Reshaping a nanobody against acylphosphatase

The target is acylphosphatase from an unclassified Candidatus Omnitrophota bacterium: MAKKCVQINYFGRVQGVGFRYRTESIAQNYSLKGWVMNLPDGSVEIIAGAEEEKLKMFMLELEAHLQSYIQDKTVLWHNSCPKLKKFHIRY

The starting nanobody, numbered sequentially along its chain, is: QVQLVESGGGLVQAGGSLRLACIASGRTSSIYATAWFRQAPGKEREFVAAIQWSGTYTYYGESVKGRFTISRDNAKNTVYLQMNRLKPEDTAVYFCAATTDPEITVDEPEEFDFWGQGTQVTVSS

All structures here are predicted, and every statement about binding is computed from their interfaces rather than measured.

We begin by changing the binder's glutamine 52 to histidine, and predicted binding is stronger. In the CDR2 loop, the glutamine hydrogen-bonds to the target's Gln7, Asn9 and Thr74. Histidine keeps only the bond to Thr74, but its ring lies against Gln7, Asn9 and Leu76. A flat, fairly rigid side chain may suit these strands better than a flexible one with more hydrogen bonds. This design becomes our baseline, the one to build on and compare against.

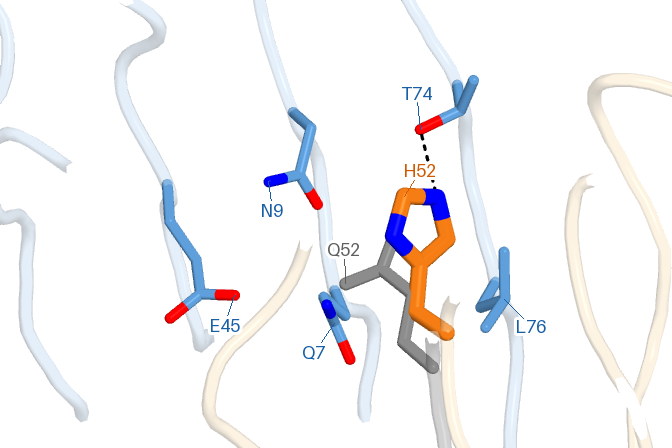
Glutamine 52 to histidine near the target's Gln7, Asn9, Thr74 and Leu76, with the old side chain gray, the new one orange and target residues blue. In every panel, a dashed line is a polar contact in that particular model; the discussion ignores those that don't recur across predictions.

Next we change valine 106 to threonine in the binder's CDR3, and the predicted effect is strongly negative. The valine rests on the target's Leu76 and His78 and pairs its backbone with Trp77. With threonine, no reliable binding pose emerges. Swapping a methyl for a hydroxyl might weaken that packing, but the contacts hardly explain so large a loss. Valine stays.

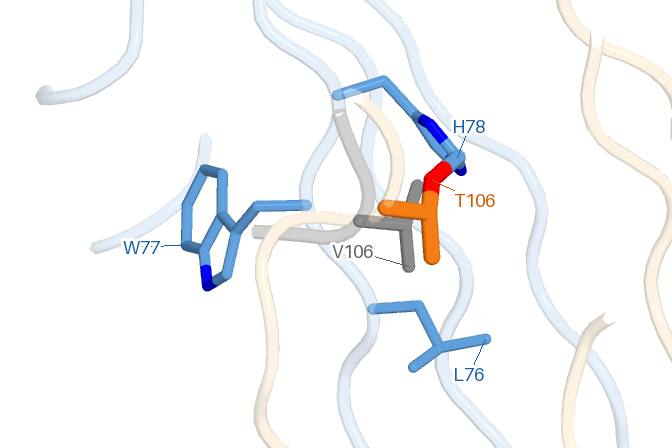
Valine 106 to threonine beside the target's Leu76, Trp77 and His78.

Replacing serine 54 with glutamate in CDR2 is predicted to diminish binding sharply. The serine only grazes the target's Asn9, Phe11, Leu39 and Asp41, and the variant cannot be placed with confidence. A plausible reason is repulsion between the new negative charge and Asp41. We keep the baseline.

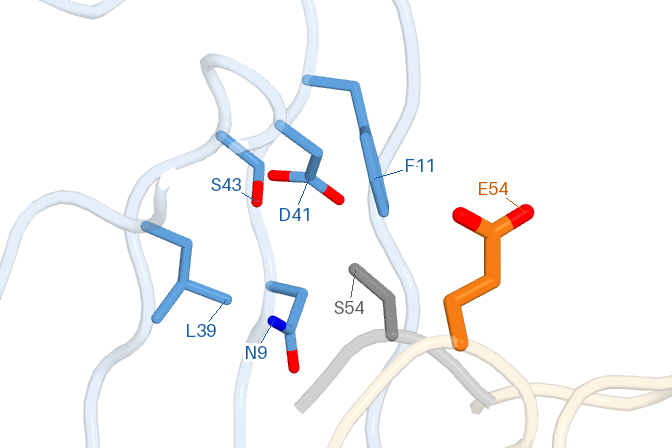
Serine 54 to glutamate, overlaid on the earlier pose, near the target's Asn9, Phe11, Leu39 and Asp41.

In CDR3, glutamate 103 to isoleucine is computed to be highly unfavorable. The glutamate lies against the target's Val75 and Trp77 and hydrogen-bonds to the latter. Isoleucine might seem a natural partner for these hydrophobic residues, but its side chain cannot make that bond, which may be why the pose becomes uncertain. The replacement is dropped.

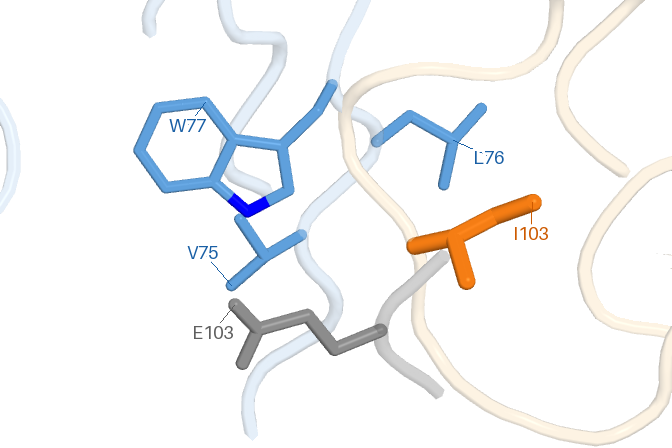
Glutamate 103 to isoleucine, overlaid on the earlier pose, with the target's Val75, Leu76 and Trp77.

Changing the binder's glycine 55 to methionine is expected to reduce affinity greatly. This CDR2 glycine just brushes the target's Gln7, Asn9, Leu39 and Glu45, and methionine yields no convincing complex. There may be no room for a long side chain, or the loop may need a backbone shape that glycine adopts easily. Glycine remains.

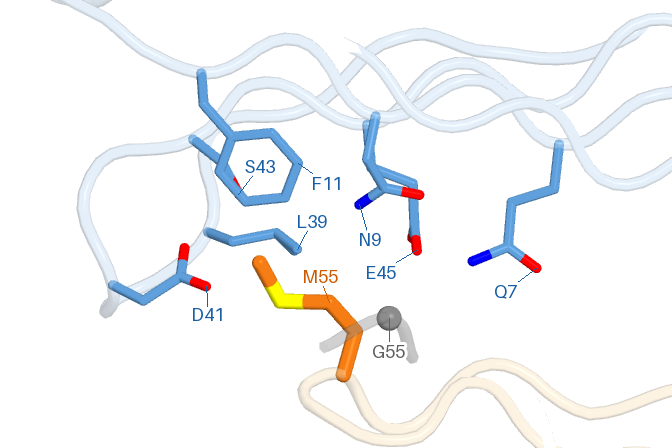
Glycine 55 to methionine, overlaid on the earlier pose, near the target's Gln7, Asn9, Leu39 and Glu45.

With isoleucine 104 to tyrosine, predicted binding is much weaker. This CDR3 residue makes backbone hydrogen bonds to the target's Val75 and Trp77, as neighboring strands do in a sheet. Tyrosine has the same backbone atoms, yet no dependable pose is found. Perhaps its ring crowds the pairing, or the strand-favoring branched side chain is missed. We stay with isoleucine.

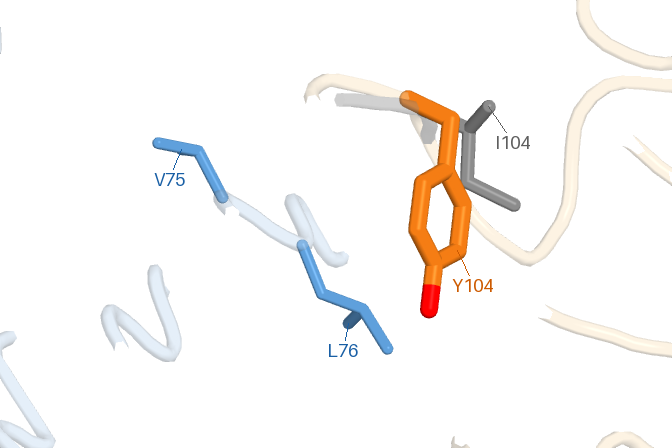
Isoleucine 104 to tyrosine beside the target's Val75 and Leu76.

Now we combine serine 54 to arginine with valine 106 to threonine, and the pair is predicted to boost binding. Where serine made only glancing contact, Arg54 lies on the target's Phe11 and forms a salt bridge with Asp41. Thr106 keeps valine's contacts and adds hydrogen bonds to His78 and the Trp77 backbone. Elsewhere in the binder, Tyr59 moves its hydrogen bond from the target's Gln7 to His78, and Phe47 leaves His78.

Remember that threonine without the arginine was computed to be very unfavorable. Arginine may steady the complex enough for the hydroxyl to find partners, though we have no design with arginine alone to show what threonine adds. Both enter the baseline.

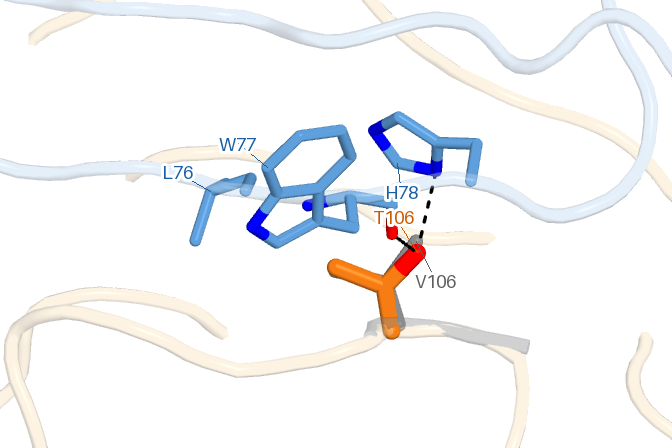
Valine 106 to threonine with the target's Leu76, Trp77 and His78.

For threonine 106 to tryptophan, the predicted effect is large and negative. Tryptophan still touches the target's Leu76 and His78 and keeps the backbone pairing with Trp77, but both of threonine's extra hydrogen bonds disappear. The binder's Tyr57 and Tyr59 also shift their contacts, suggesting that the bulky ring displaces its neighbors. Threonine stays.

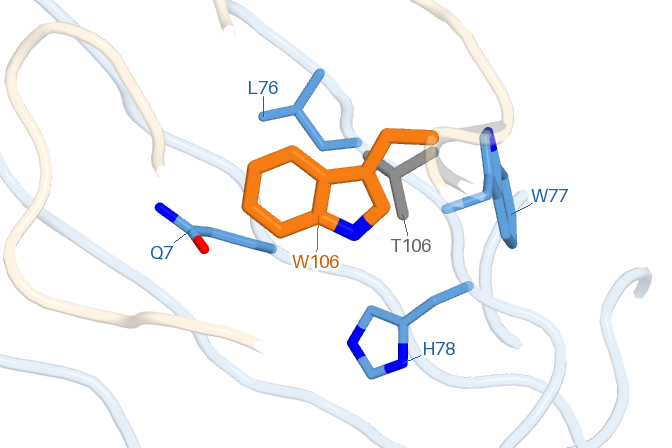
Threonine 106 to tryptophan near the target's Gln7, Leu76, Trp77 and His78.

Proline 102 to threonine, in CDR3, is expected to enhance affinity. Both residues sit against the target's Thr74 and pair their backbone with Val75, so the local contacts do not explain the gain. Releasing proline's ring may let the loop settle differently. The binder's Phe47 returns to the target's His78, Thr106 packs less against it, and Tyr59 trades its bond to His78 for one to the Gln7 backbone. We carry Thr102 forward.

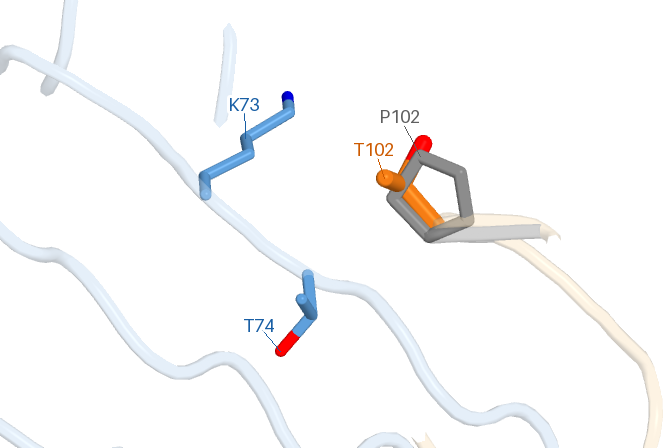
Proline 102 to threonine beside the target's Lys73 and Thr74.

At the same position, threonine 102 to leucine is predicted to diminish binding severely. In place of the threonine's contacts with the target's Thr74 and Val75, we get no trustworthy pose at all. Since proline and threonine both fit, leucine may simply be too large. The baseline holds.

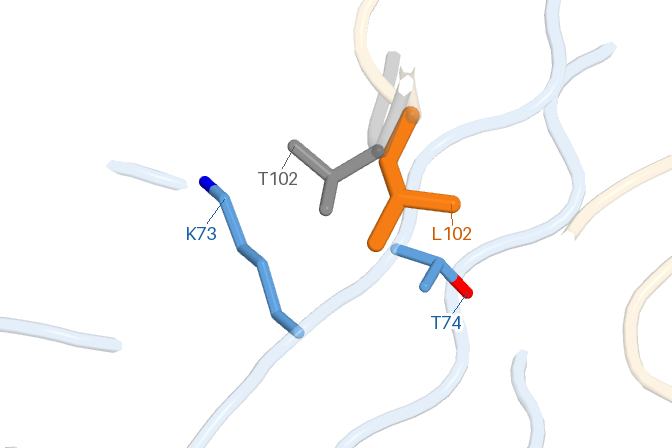
Threonine 102 to leucine, overlaid on the earlier pose, beside the target's Lys73 and Thr74.

Back in CDR2, glycine 55 to tyrosine makes predicted binding far weaker. As with methionine, glycine's light contact with the target's Gln7, Asn9, Leu39 and Glu45 gives way to an uncertain placement. Two quite different large side chains behave alike, which points to limited space or backbone shape. We keep glycine.

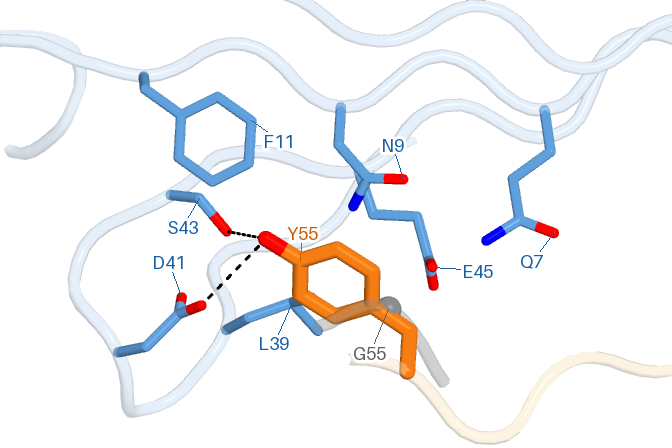
Glycine 55 to tyrosine near the target's Gln7, Asn9, Leu39 and Glu45.

Changing arginine 54 to glycine is computed to be unfavorable. The packing on the target's Phe11 and the salt bridge to Asp41 both go, leaving faint contact with Leu39 and Asp41. This isolates a contribution from the arginine side chain and, together with the glutamate result, suggests that the site prefers positive charge. Arginine remains.

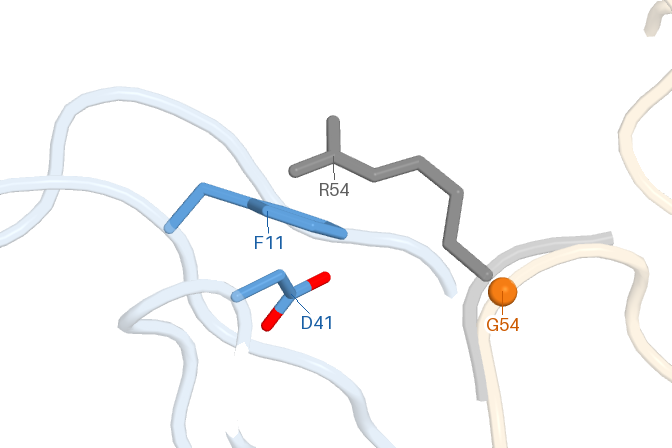
Arginine 54 to glycine with the target's Phe11 and Asp41.

With phenylalanine 112 to tryptophan in CDR3, the predicted effect is positive. Neither residue makes steady contact with the target, so the benefit is presumably indirect, perhaps through the way the loop is supported. The binder's Tyr57 gains packing and a backbone hydrogen bond with the target's Gln7, while Tyr59 leaves Gln7 and bonds to the Ser80 backbone. The binder's Phe47 loses touch with His78. Trp112 joins the baseline.

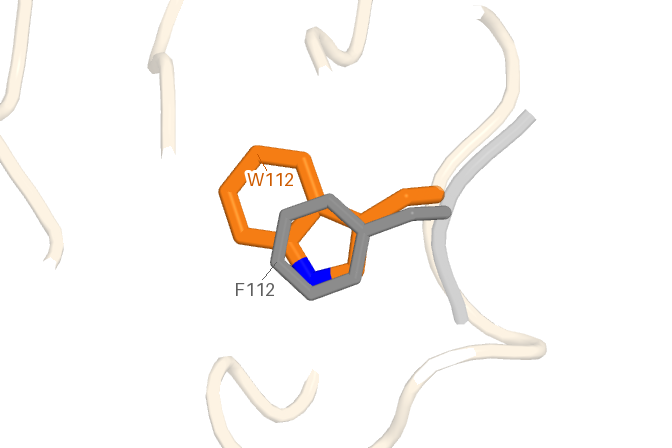
Phenylalanine 112 to tryptophan, with no target residue close enough to draw.

On this baseline we revisit threonine 106 to tryptophan, and it is expected to reduce affinity substantially. The ring now touches the target's Gln7, Leu76, Trp77 and His78, but again sacrifices threonine's extra hydrogen bonds. The binder also loses Ala33's contact with Leu76 and Tyr57's backbone bond to Gln7. Touching more of the target apparently does not make up for that, and threonine stays.

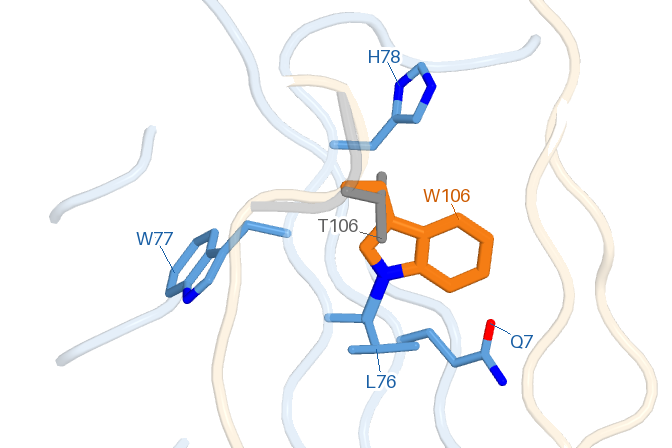
Threonine 106 to tryptophan among the target's Gln7, Leu76, Trp77 and His78.

We next pair alanine 33 to lysine with tyrosine 59 to lysine, and predicted binding is much weaker. Ala33, in CDR1, sits on the target's Leu76. Tyr59, in CDR2, lies against His78 and hydrogen-bonds to the backbone of Asn79 and Ser80. The double variant has no credible pose. A long charged chain could crowd the first site or miss the ring's packing at the second, and we cannot separate the two. Neither is kept.

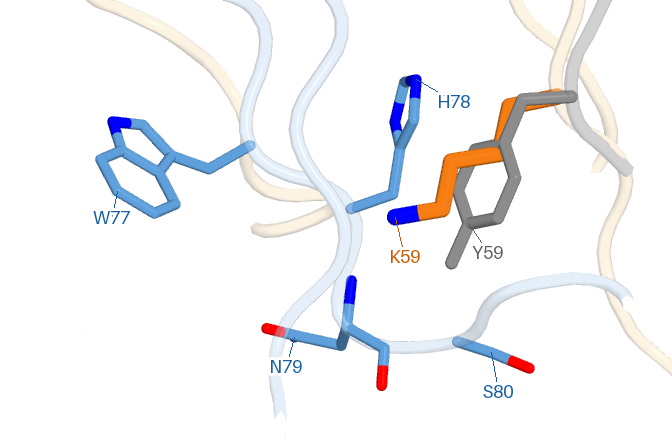
Tyrosine 59 to lysine, overlaid on the earlier pose, near the target's His78, Asn79 and Ser80.

Glutamate 108 to leucine leaves predicted binding about the same. This CDR3 glutamate hydrogen-bonded to the target's Asn79 in the starting design, but by now it only skims that residue, as does leucine. The position seems peripheral, and the baseline keeps glutamate.

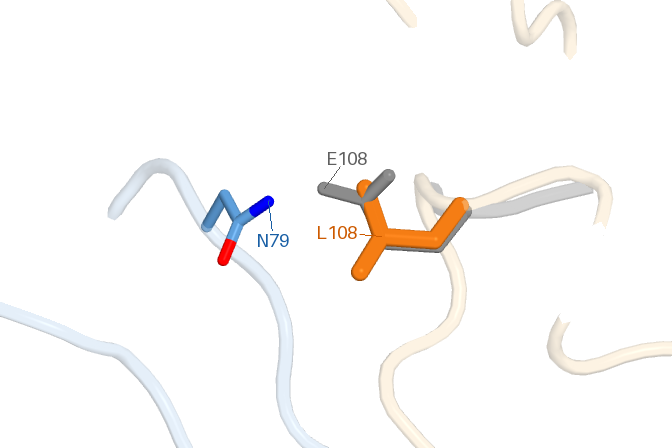
Glutamate 108 to leucine near the target's Asn79.

Next door, aspartate 107 to histidine is predicted to diminish binding. Both side chains touch the target's Asn79, but only aspartate hydrogen-bonds to its backbone, a job well suited to a short carboxylate. The binder's Thr105 also loses contact with the target's Trp77, and a new bond from the binder's Tyr59 to Asn79 apparently does not compensate. Aspartate stays.

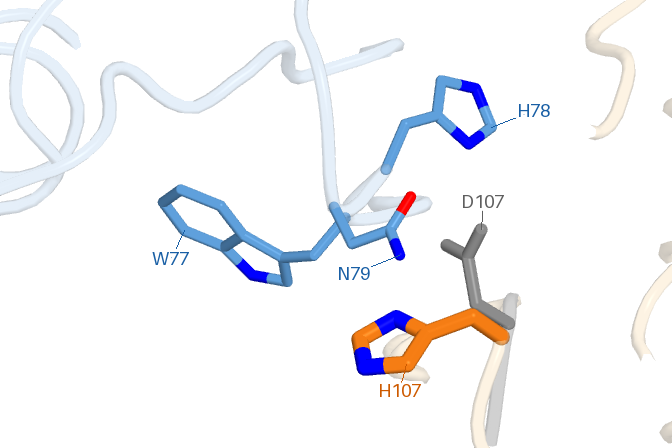
Aspartate 107 to histidine with the target's Trp77, His78 and Asn79.

With threonine 102 to serine, the predicted effect is roughly neutral. Serine preserves the contact with the target's Thr74 and the backbone pairing with Val75, so threonine's methyl group seems to matter little. The baseline is unchanged.

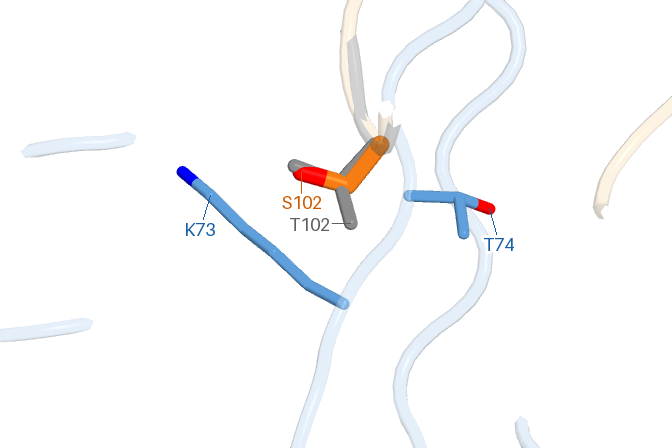
Threonine 102 to serine beside the target's Lys73 and Thr74.

The best design overall therefore carries His52, Arg54, Thr102, Thr106 and Trp112. Its interface is modelled with confidence, and its predicted binding is far stronger than at the start.

Here is its sequence: QVQLVESGGGLVQAGGSLRLACIASGRTSSIYATAWFRQAPGKEREFVAAIHWRGTYTYYGESVKGRFTISRDNAKNTVYLQMNRLKPEDTAVYFCAATTDTEITTDEPEEWDFWGQGTQVTVSS

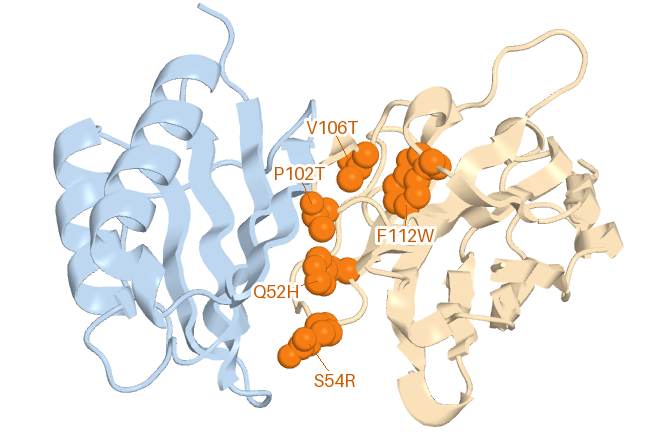
The whole final complex, with the target pale blue, the binder pale orange and the side chains that differ from the start as orange spheres.

So what does this target want? The predictions favor a CDR3 that runs along the target's strand from Thr74 to His78, with binder positions 102, 104 and 106 pairing backbone to backbone. They favor a small polar residue at 102, glutamate at 103 for the target's Trp77, isoleucine at 104 and aspartate at 107 for the target's Asn79. Position 106 suits a compact branched side chain, with threonine favored in the company of Arg54.

In CDR2, the predictions favor histidine at 52, glycine at 55 and arginine at 54, reaching the target's Phe11 and Asp41. The binder's Tyr57 and Tyr59 supply further packing and hydrogen bonds, and tryptophan at 112 appears to help indirectly. They argue against negative charge at 54, bulky replacements at 55, 102, 104 and 106, giving up the hydrogen bonds at 103 and 107, and putting lysines at both 33 and 59.